Designing a nanobody against a bacterial monooxygenase

The target is an antibiotic biosynthesis monooxygenase from a Geodermatophilaceae bacterium. The binding site spans a helical stretch, a loop and a strand, with glutamines scattered among mostly hydrophobic side chains.

Target sequence: MIVVTAFAQVRPDSVDAARAALQRAQEATVTEDGCEAYRFYAAIDDPSAIVAVENWRDLPALQAHLQTPHVADLIGALQDLVVSPIDIQAYDATRVQLG

Starting nanobody: QVQLQESGGGLVQAGGSLRLSCAASEHDVILFNYGWFRQAPGKEREFVAAISVIRGRTYYADSVKGRFTISRDNAKRTQYLQMSSLKPEDTAVYYCAATNNIFDPRFTGDFVYWGQGTQVTVSS

A model of the two together, with the target as the first chain:
Amino acid sequence: MIVVTAFAQVRPDSVDAARAALQRAQEATVTEDGCEAYRFYAAIDDPSAIVAVENWRDLPALQAHLQTPHVADLIGALQDLVVSPIDIQAYDATRVQLG
Amino acid sequence: QVQLQESGGGLVQAGGSLRLSCAASEHDVILFNYGWFRQAPGKEREFVAAISVIRGRTYYADSVKGRFTISRDNAKRTQYLQMSSLKPEDTAVYYCAATNNIFDPRFTGDFVYWGQGTQVTVSS
């Protein structure tokens, strides 16, 4: 399982535009083969600080996601709305049972 | 931690071909944009080619357009630079590079990870 986190700091005057773009991308992504979780969250104390939490079945599923038009559209829309490059981390992870 | 290792450099006659490879460490870098840079003696390092993680879009310096082809094989964690119609001016140390900055469509931004370089020498 591939876990991805992506942290974005949006310009304060661009939060509504960023959220609209993120919503479109989320709606398209959740239907992709191999998408196990995909959701955007805003920080409690800063609505312009946004993180994506994503789970992908495997690397090929994530690779296919990166080739979609809706990802290209999201990246194009966000490029002018963020104050800095997006901080993206990916992990090859095994789910553990905690109870 | 990402580590990059180049291979495939060497001596070749003008007009010849070489294929450079750049292998990433087992910590996967599927989300990275990849690039190749080169540095001739006494010159600054210059951009050669790049390939985006987003839709695999490619970019080339004008001096190599039509002669060099960059590609990636994410299953092997490897990128390639196929060089053909080589000229003595292509003589340089070639560096592979990677970044997780997906917003740089021309790869003119900061590459964070660098290989150690591989020498390409093109004789007349």
């Amino acid at each position: 399982m591939i876990v991805v986190t992506a942290f974005a700091q949006v310009r304060p005057d661009s939060v509504d535009a960023a959220r609209a773009a993120l919503q479109r991308a989320q709606e398209a992504t959740v239907t992709e083969d191999g998408c196990e979780a995909y959701r955007f969250y805003a920080a409690i104390d800063d609505p312009s600080a946004i993180v994506a939490v994503e789970n992908w079945r495997d690397l090929p599923a994530l690779q296919a996601h990166l080739q979609t038009p809706h990802v290209a559209d999201l990246i194009g829309a966000l490029q002018d709305l963020v104050v800095s490059p997006i901080d993206i981390q990916a992990y090859d992870a095994t789910r553990v049972q905690l109870g | 931690q990402v580590q990059l290792q180049e291979s495939g450099g060497g001596l070749v006659q003008a007009g010849g071909s070489l294929r450079l490879s750049c292998a990433a460490s087992e910590h996967d870098v599927i989300l990275f944009n990849y690039g190749w840079f080169r540095q001739a003696p006494g010159k600054e390092r210059e951009f050669v080619a790049a390939i985006s993680v987003i839709r695999g879009r490619t970019y080339y310096a004008d001096s190599v357009k039509g002669r060099f082809t960059i590609s990636r094989d994410n299953a092997k964690r490897t990128q390639y630079l196929q060089m053909s119609s080589l000229k003595p001016e292509d003589t340089a140390v070639y560096y592979c590079a990677a970044t997780n900055n997906i917003f740089d469509p021309r790869f003119t931004g900061d590459f964070v990870y660098w290989g150690q370089g591989t020498q390409v020498t093109v004789s007349s």

Every structure and binding outcome here is a computer prediction, not a measurement. Numbering is sequential along each chain, rather than by an antibody scheme.

Initially, the nanobody's first binding loop, CDR1, lies against target Leu59, Leu62 and Gln63. CDR2 hydrogen-bonds to target Leu66 and Gln67, while CDR3 reaches from target Ile75 to Ile88. Each candidate is made from, and compared with, the best so far: the working design.

The first candidate, Gly56→Ser in CDR2, is computed to be favorable. Serine keeps glycine's backbone hydrogen bond to target Gln67, and nearby binder Ile54 gains contact with target Ile75. Being less flexible than glycine, serine may steady the loop. It joins the working design.

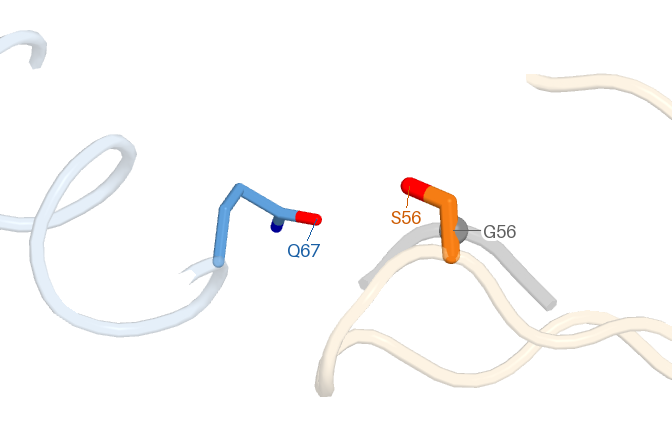
Gly56→Ser beside target Gln67, with the old residue in gray, the new in orange and the target in blue. The close-ups each come from a single predicted structure, whose polar contacts are dashed; the discussion ignores those that don't recur across predictions.

Next, Asp28→Thr in CDR1 comes with Val53→Ala, Ile54→Val and Arg55→Ala in CDR2, and the set is computed to be favorable. Thr28 rests against target Ala90, which aspartate only grazed. Val54 keeps target Val71 and Ala72 but gives up Leu66 and Ile75. Arginine's side-chain contacts disappear, yet the backbone hydrogen bonds from positions 53 and 55 survive, suggesting that CDR2 relies more on backbone than bulk. All four mutations carry forward, with none separately credited.

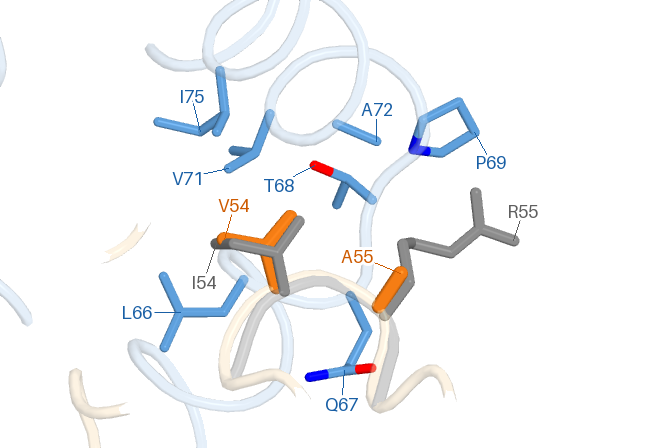
Arg55→Ala and Ile54→Val near target Leu66, Gln67, Val71, Ala72 and Ile75.

Pairing Ala53→Tyr in CDR2 with Phe103→Tyr in CDR3 is computed to be strongly unfavorable. Previously, Ala53 hydrogen-bonded through its backbone to target Gln67, and Phe103 nestled among target Ile75, Leu78, Gln79, Val82 and Ile86. The candidate cannot be placed reliably, so contacts cannot show which tyrosine is responsible.

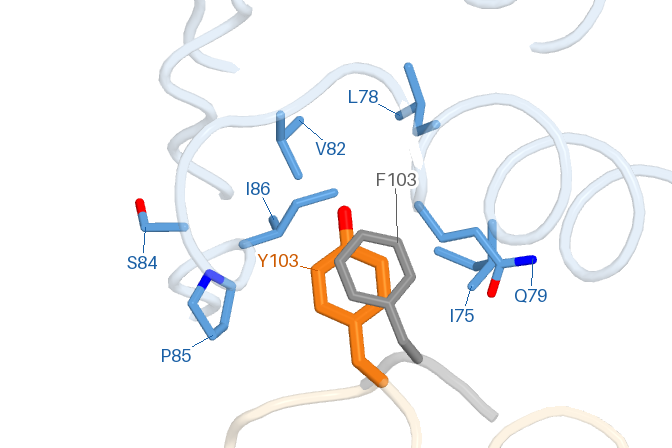
Phe103→Tyr among target Ile75, Leu78, Gln79, Val82 and Ile86.

For Ile102→Tyr in CDR3, the computed effect is unfavorable. Isoleucine bridged target Ile75 and Ile88; tyrosine keeps Ile88 but trades Ile75 for Leu66. The nanobody shifts, gaining some contacts but losing Thr28's with target Ala90 and Ala55's hydrogen bond to target Gln67. The larger ring may fit only by displacing the other loops.

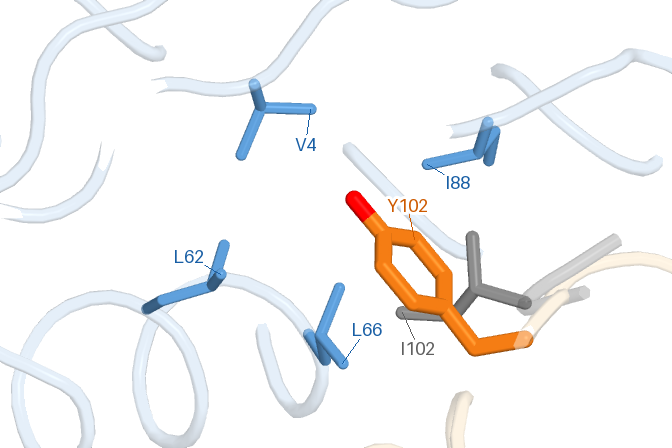
Ile102→Tyr near target Leu66 and Ile88, with the old binder overlaid on the new pose.

On its own, Phe103→Tyr is computed to be unfavorable. The ring retains target Ile75 and Ile86 but loses Leu78, Gln79 and Val82, perhaps because a hydroxyl suits this greasy patch poorly. The setback is milder than with both tyrosines, implying that Ala53→Tyr added to that loss.

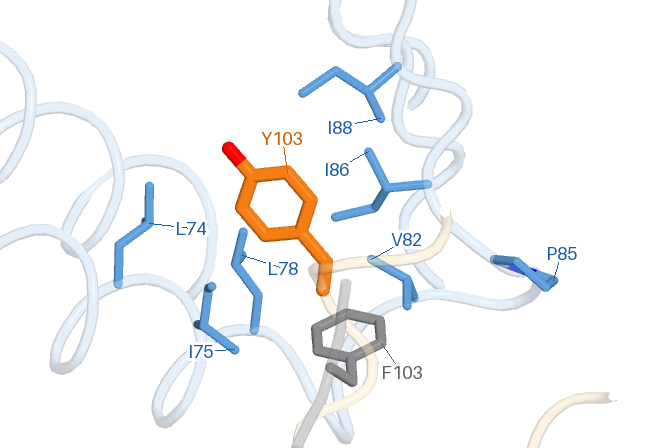
Phe103→Tyr with target Ile75, Leu78, Val82 and Ile86.

A candidate combining Ile30→Met and Leu31→Gly in CDR1 with Phe103→Gln and Phe107→Asn in CDR3 is computed to be highly unfavorable. No dependable binding arrangement emerges. Ile30 had met target Gln63, Leu31 had covered target Leu62 and Leu66, and Phe107 had brushed target Gln79. Stripping hydrophobic surface from both loops, including the Phe103 ring, is a plausible cause.

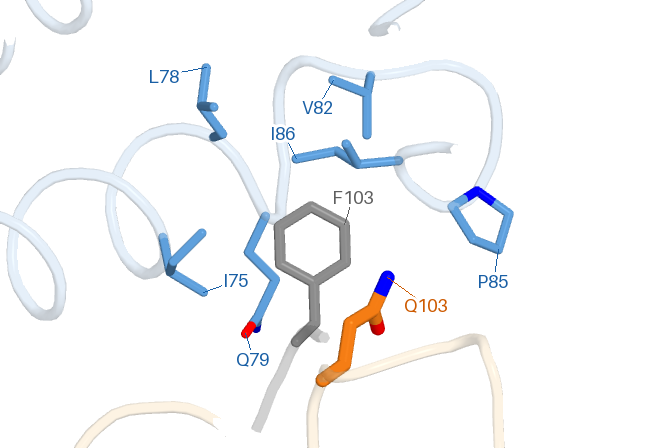
Phe103→Gln laid onto the earlier pose, near target Ile75, Leu78, Val82 and Ile86.

Together, Leu31→Phe, Asn100→Phe, Phe103→Tyr and Phe107→Pro are computed to be very unfavorable. Both new phenylalanines reach target Ile88, but Tyr103 holds only target Ile75 and Pro107 makes no lasting contact. Binder Thr28 and Asn101 also part from target Ala90 and Pro85, respectively. Extra rings apparently cannot make up for these losses.

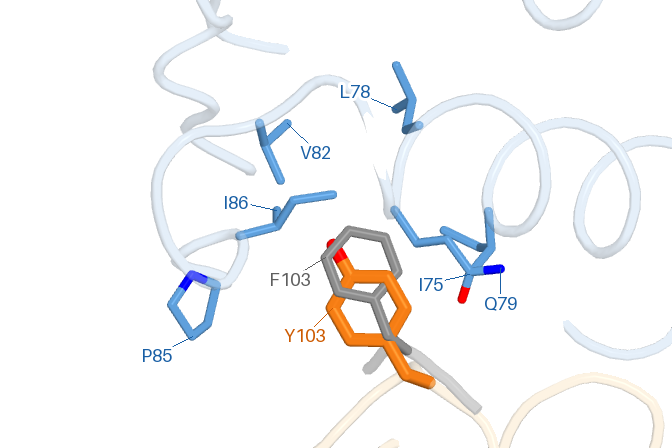
Phe103→Tyr beside target Ile75, Gln79, Val82 and Pro85.

With Ile102→Met and Phe103→Tyr side by side in CDR3, the computed result is unfavorable. Met102 keeps target Ile88 but loses Ile75. Tyr103 preserves most of phenylalanine's contacts this time, exchanging target Leu78 for Pro85. Because the tyrosine is already unfavorable alone, methionine's own effect is unclear.

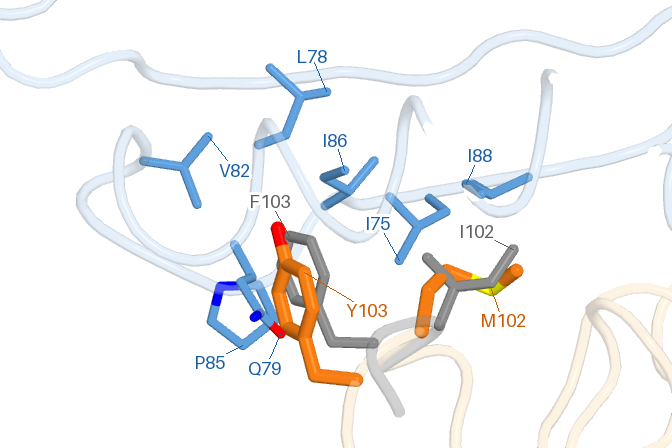
Phe103→Tyr and Ile102→Met near target Ile75, Leu78, Pro85 and Ile88.

Another CDR3 pair, Phe103→Met and Asp104→Ile, is computed to be unfavorable. Ile104 leans on target Gln79 and forms a backbone hydrogen bond to it, where aspartate hardly reached. Met103, however, loses target Ile75, Leu78 and Val82. A flexible chain probably fills this patch less well than a broad ring.

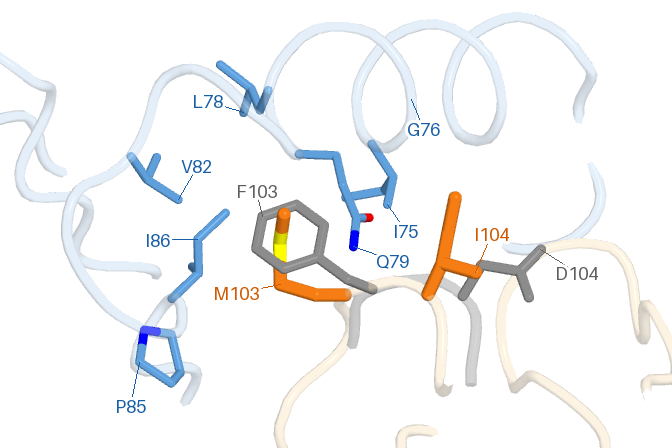
Phe103→Met and Asp104→Ile with target Ile75, Gln79, Val82 and Ile86.

The single CDR3 mutation Asn100→Leu is computed to be strongly unfavorable. Asparagine only skimmed target Ile86, yet with leucine the nanobody has no trustworthy placement. The contacts do not explain this; the polar side chain might help shape the loop.

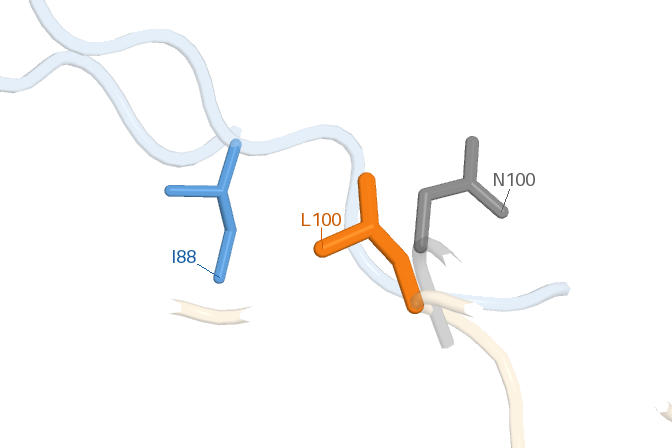
Asn100→Leu laid onto the earlier pose, beside target Ile88.

In CDR1, Leu31→Val is computed to be roughly neutral. The shorter side chain leaves target Leu62 and Leu66 for Ile88 and Ala90 on the strand. Gains elsewhere, including a hydrogen bond from binder Asn100 to target Asp87, may help balance the exchange. The working design keeps leucine.

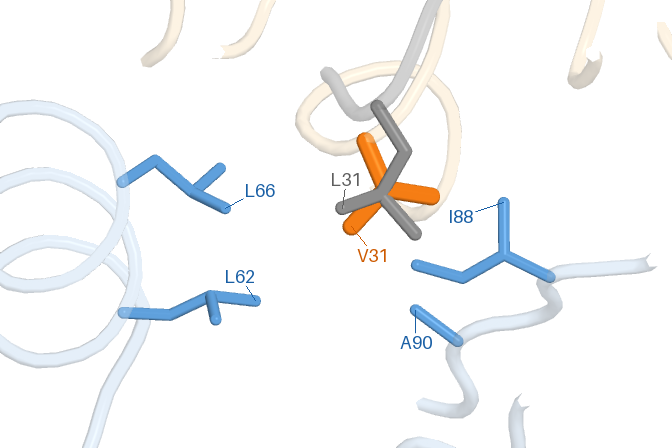
Leu31→Val with target Leu62, Leu66, Ile88 and Ala90.

Arg57→Val, in CDR2, is computed to be unfavorable. Arginine made glancing contact with target Ala72, and valine has no consistent partner. So small a difference leaves the outcome unexplained, although the mutation also removes a positive charge.

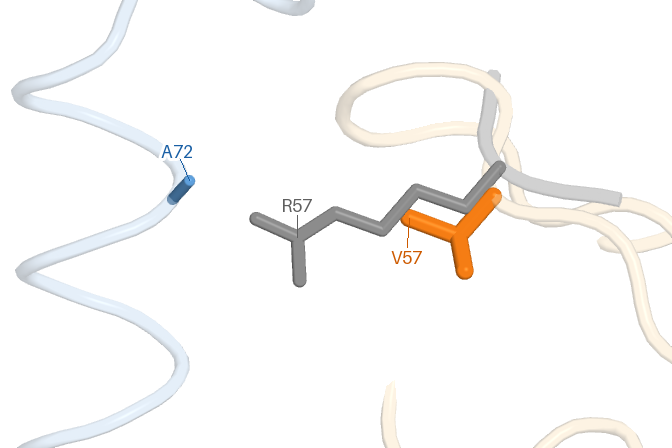
Arg57→Val near target Ala72.

Introducing Ile30→Ser in CDR1 and Ala55→Ser in CDR2 is computed to be highly unfavorable. Ile30 had lain against target Gln63, while Ala55's backbone bonded to target Leu66 and Gln67. The new complex is too uncertain to read. Lost nonpolar surface at position 30 could matter, as could a hydroxyl competing with the backbone bonds at 55.

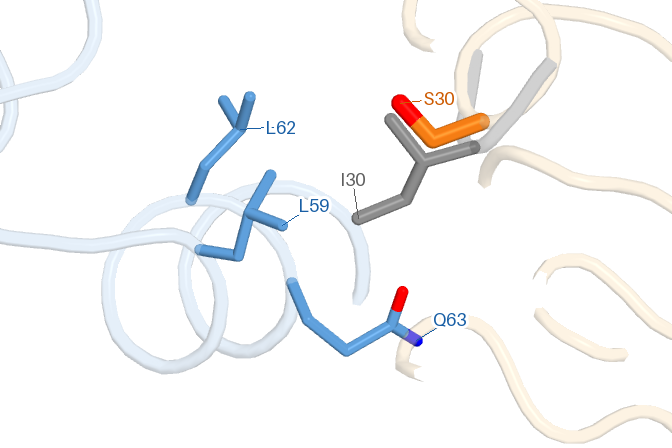
Ile30→Ser laid onto the earlier pose, near target Leu59, Leu62 and Gln63.

The CDR1 mutations Val29→Ile and Tyr34→Leu are computed to be favorable. Neither position holds a persistent target contact before or after, so any benefit is presumably indirect, perhaps through how the loop sits on the nanobody's core. Both enter the working design.

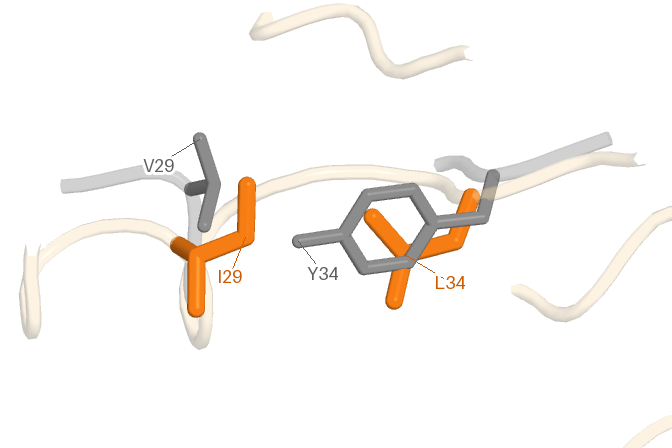
Val29→Ile and Tyr34→Leu, with no target residue close enough to draw.

Combining Thr28→Tyr in CDR1 with Phe103→Asn in CDR3 gives a very unfavorable computed result. Tyr28 leaves target Ala90 and scarcely reaches Leu59. Asn103 hydrogen-bonds to the backbone of target Ile86 but abandons Ile75, Leu78, Gln79 and Val82. The polar bond seems poor compensation, though CDR1's rearranged contacts may contribute too.

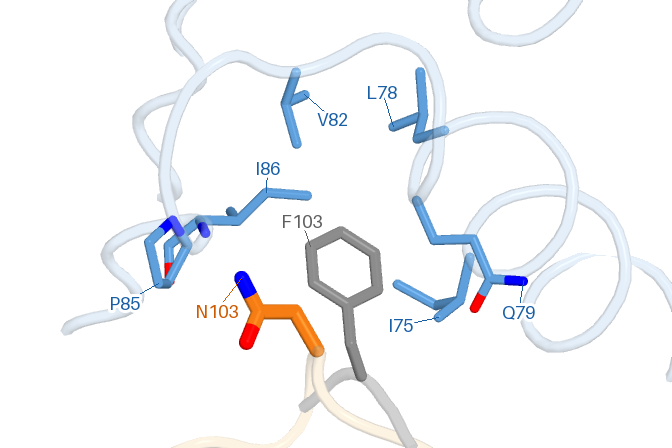
Phe103→Asn among target Ile75, Leu78, Pro85 and Ile86.

At the same positions, Thr28→Ser with Phe103→Gly is computed to be strongly unfavorable. Serine maintains contact with target Ala90, whereas glycine merely brushes target Gln79, and binder Ile30 loses target Gln63. Removing the ring is the likelier cause, although it is not tested alone.

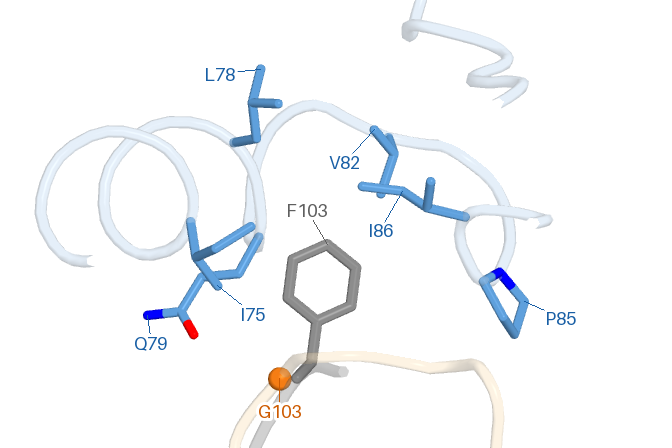
Phe103→Gly with target Ile75, Gln79, Val82 and Ile86.

Asn101→Ile in CDR3 is computed to be unfavorable. The residue moves from target Pro85 to Ile75 as the nanobody shifts. CDR3 gains some contacts, but binder His27, Ile30 and Ile102 lose target Leu59, Gln63 and Ile88, respectively. An extra hydrophobic side chain may pull the loop out of register.

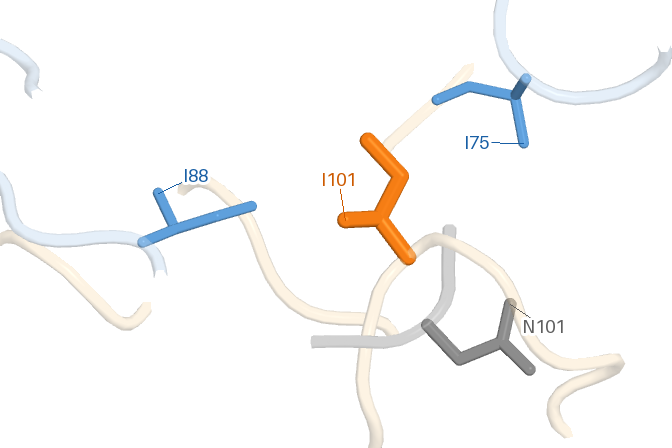
Asn101→Ile near target Ile75 and Ile88, with the old binder overlaid on the new pose.

The best design overall carries Asp28→Thr, Val29→Ile, Tyr34→Leu, Val53→Ala, Ile54→Val, Arg55→Ala and Gly56→Ser. Its binding is computed to be far more favorable than that of the starting nanobody, with moderate confidence in the predicted interface.

Final nanobody: QVQLQESGGGLVQAGGSLRLSCAASEHTIILFNLGWFRQAPGKEREFVAAISAVASRTYYADSVKGRFTISRDNAKRTQYLQMSSLKPEDTAVYYCAATNNIFDPRFTGDFVYWGQGTQVTVSS

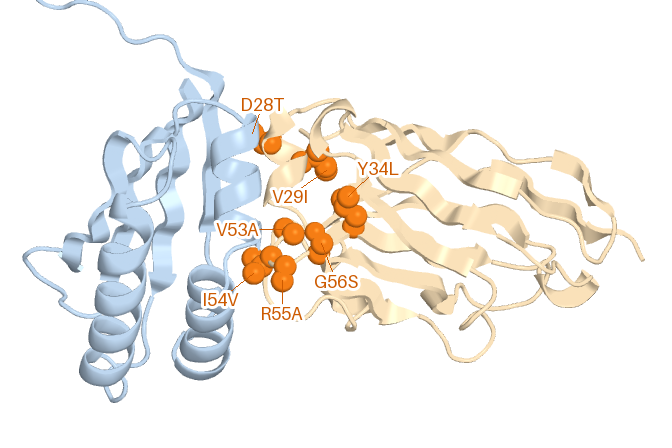
The final complex, with the target pale blue, the binder pale orange and side chains that differ from the start as orange spheres.

Against this target, the predictions favor a hydrophobic CDR3 tip: Phe103 in the patch formed by target Ile75, Leu78, Gln79, Val82, Pro85 and Ile86, and branched Ile102 between target Ile75 and Ile88. In CDR2, they favor compact residues at positions 53 to 56, hydrogen-bonding to target Leu66 and Gln67 mainly through the backbone, with Val54 against target Val71, Ala72 and Ile75. In CDR1, the favored arrangement puts Thr28 at target Ala90 and aliphatic side chains at 30 and 31, where position 31 accepts leucine or valine.

The predictions argue against tyrosine at binder position 102 or 103, and against the hydrophobic replacements tried for Arg57, Asn100 and Asn101. Smaller or polar residues at 103 and bulk at 53 also look risky, though that evidence comes from combined mutations. New contacts appear to be worth little when they cost the fit around Phe103 or shift the whole nanobody.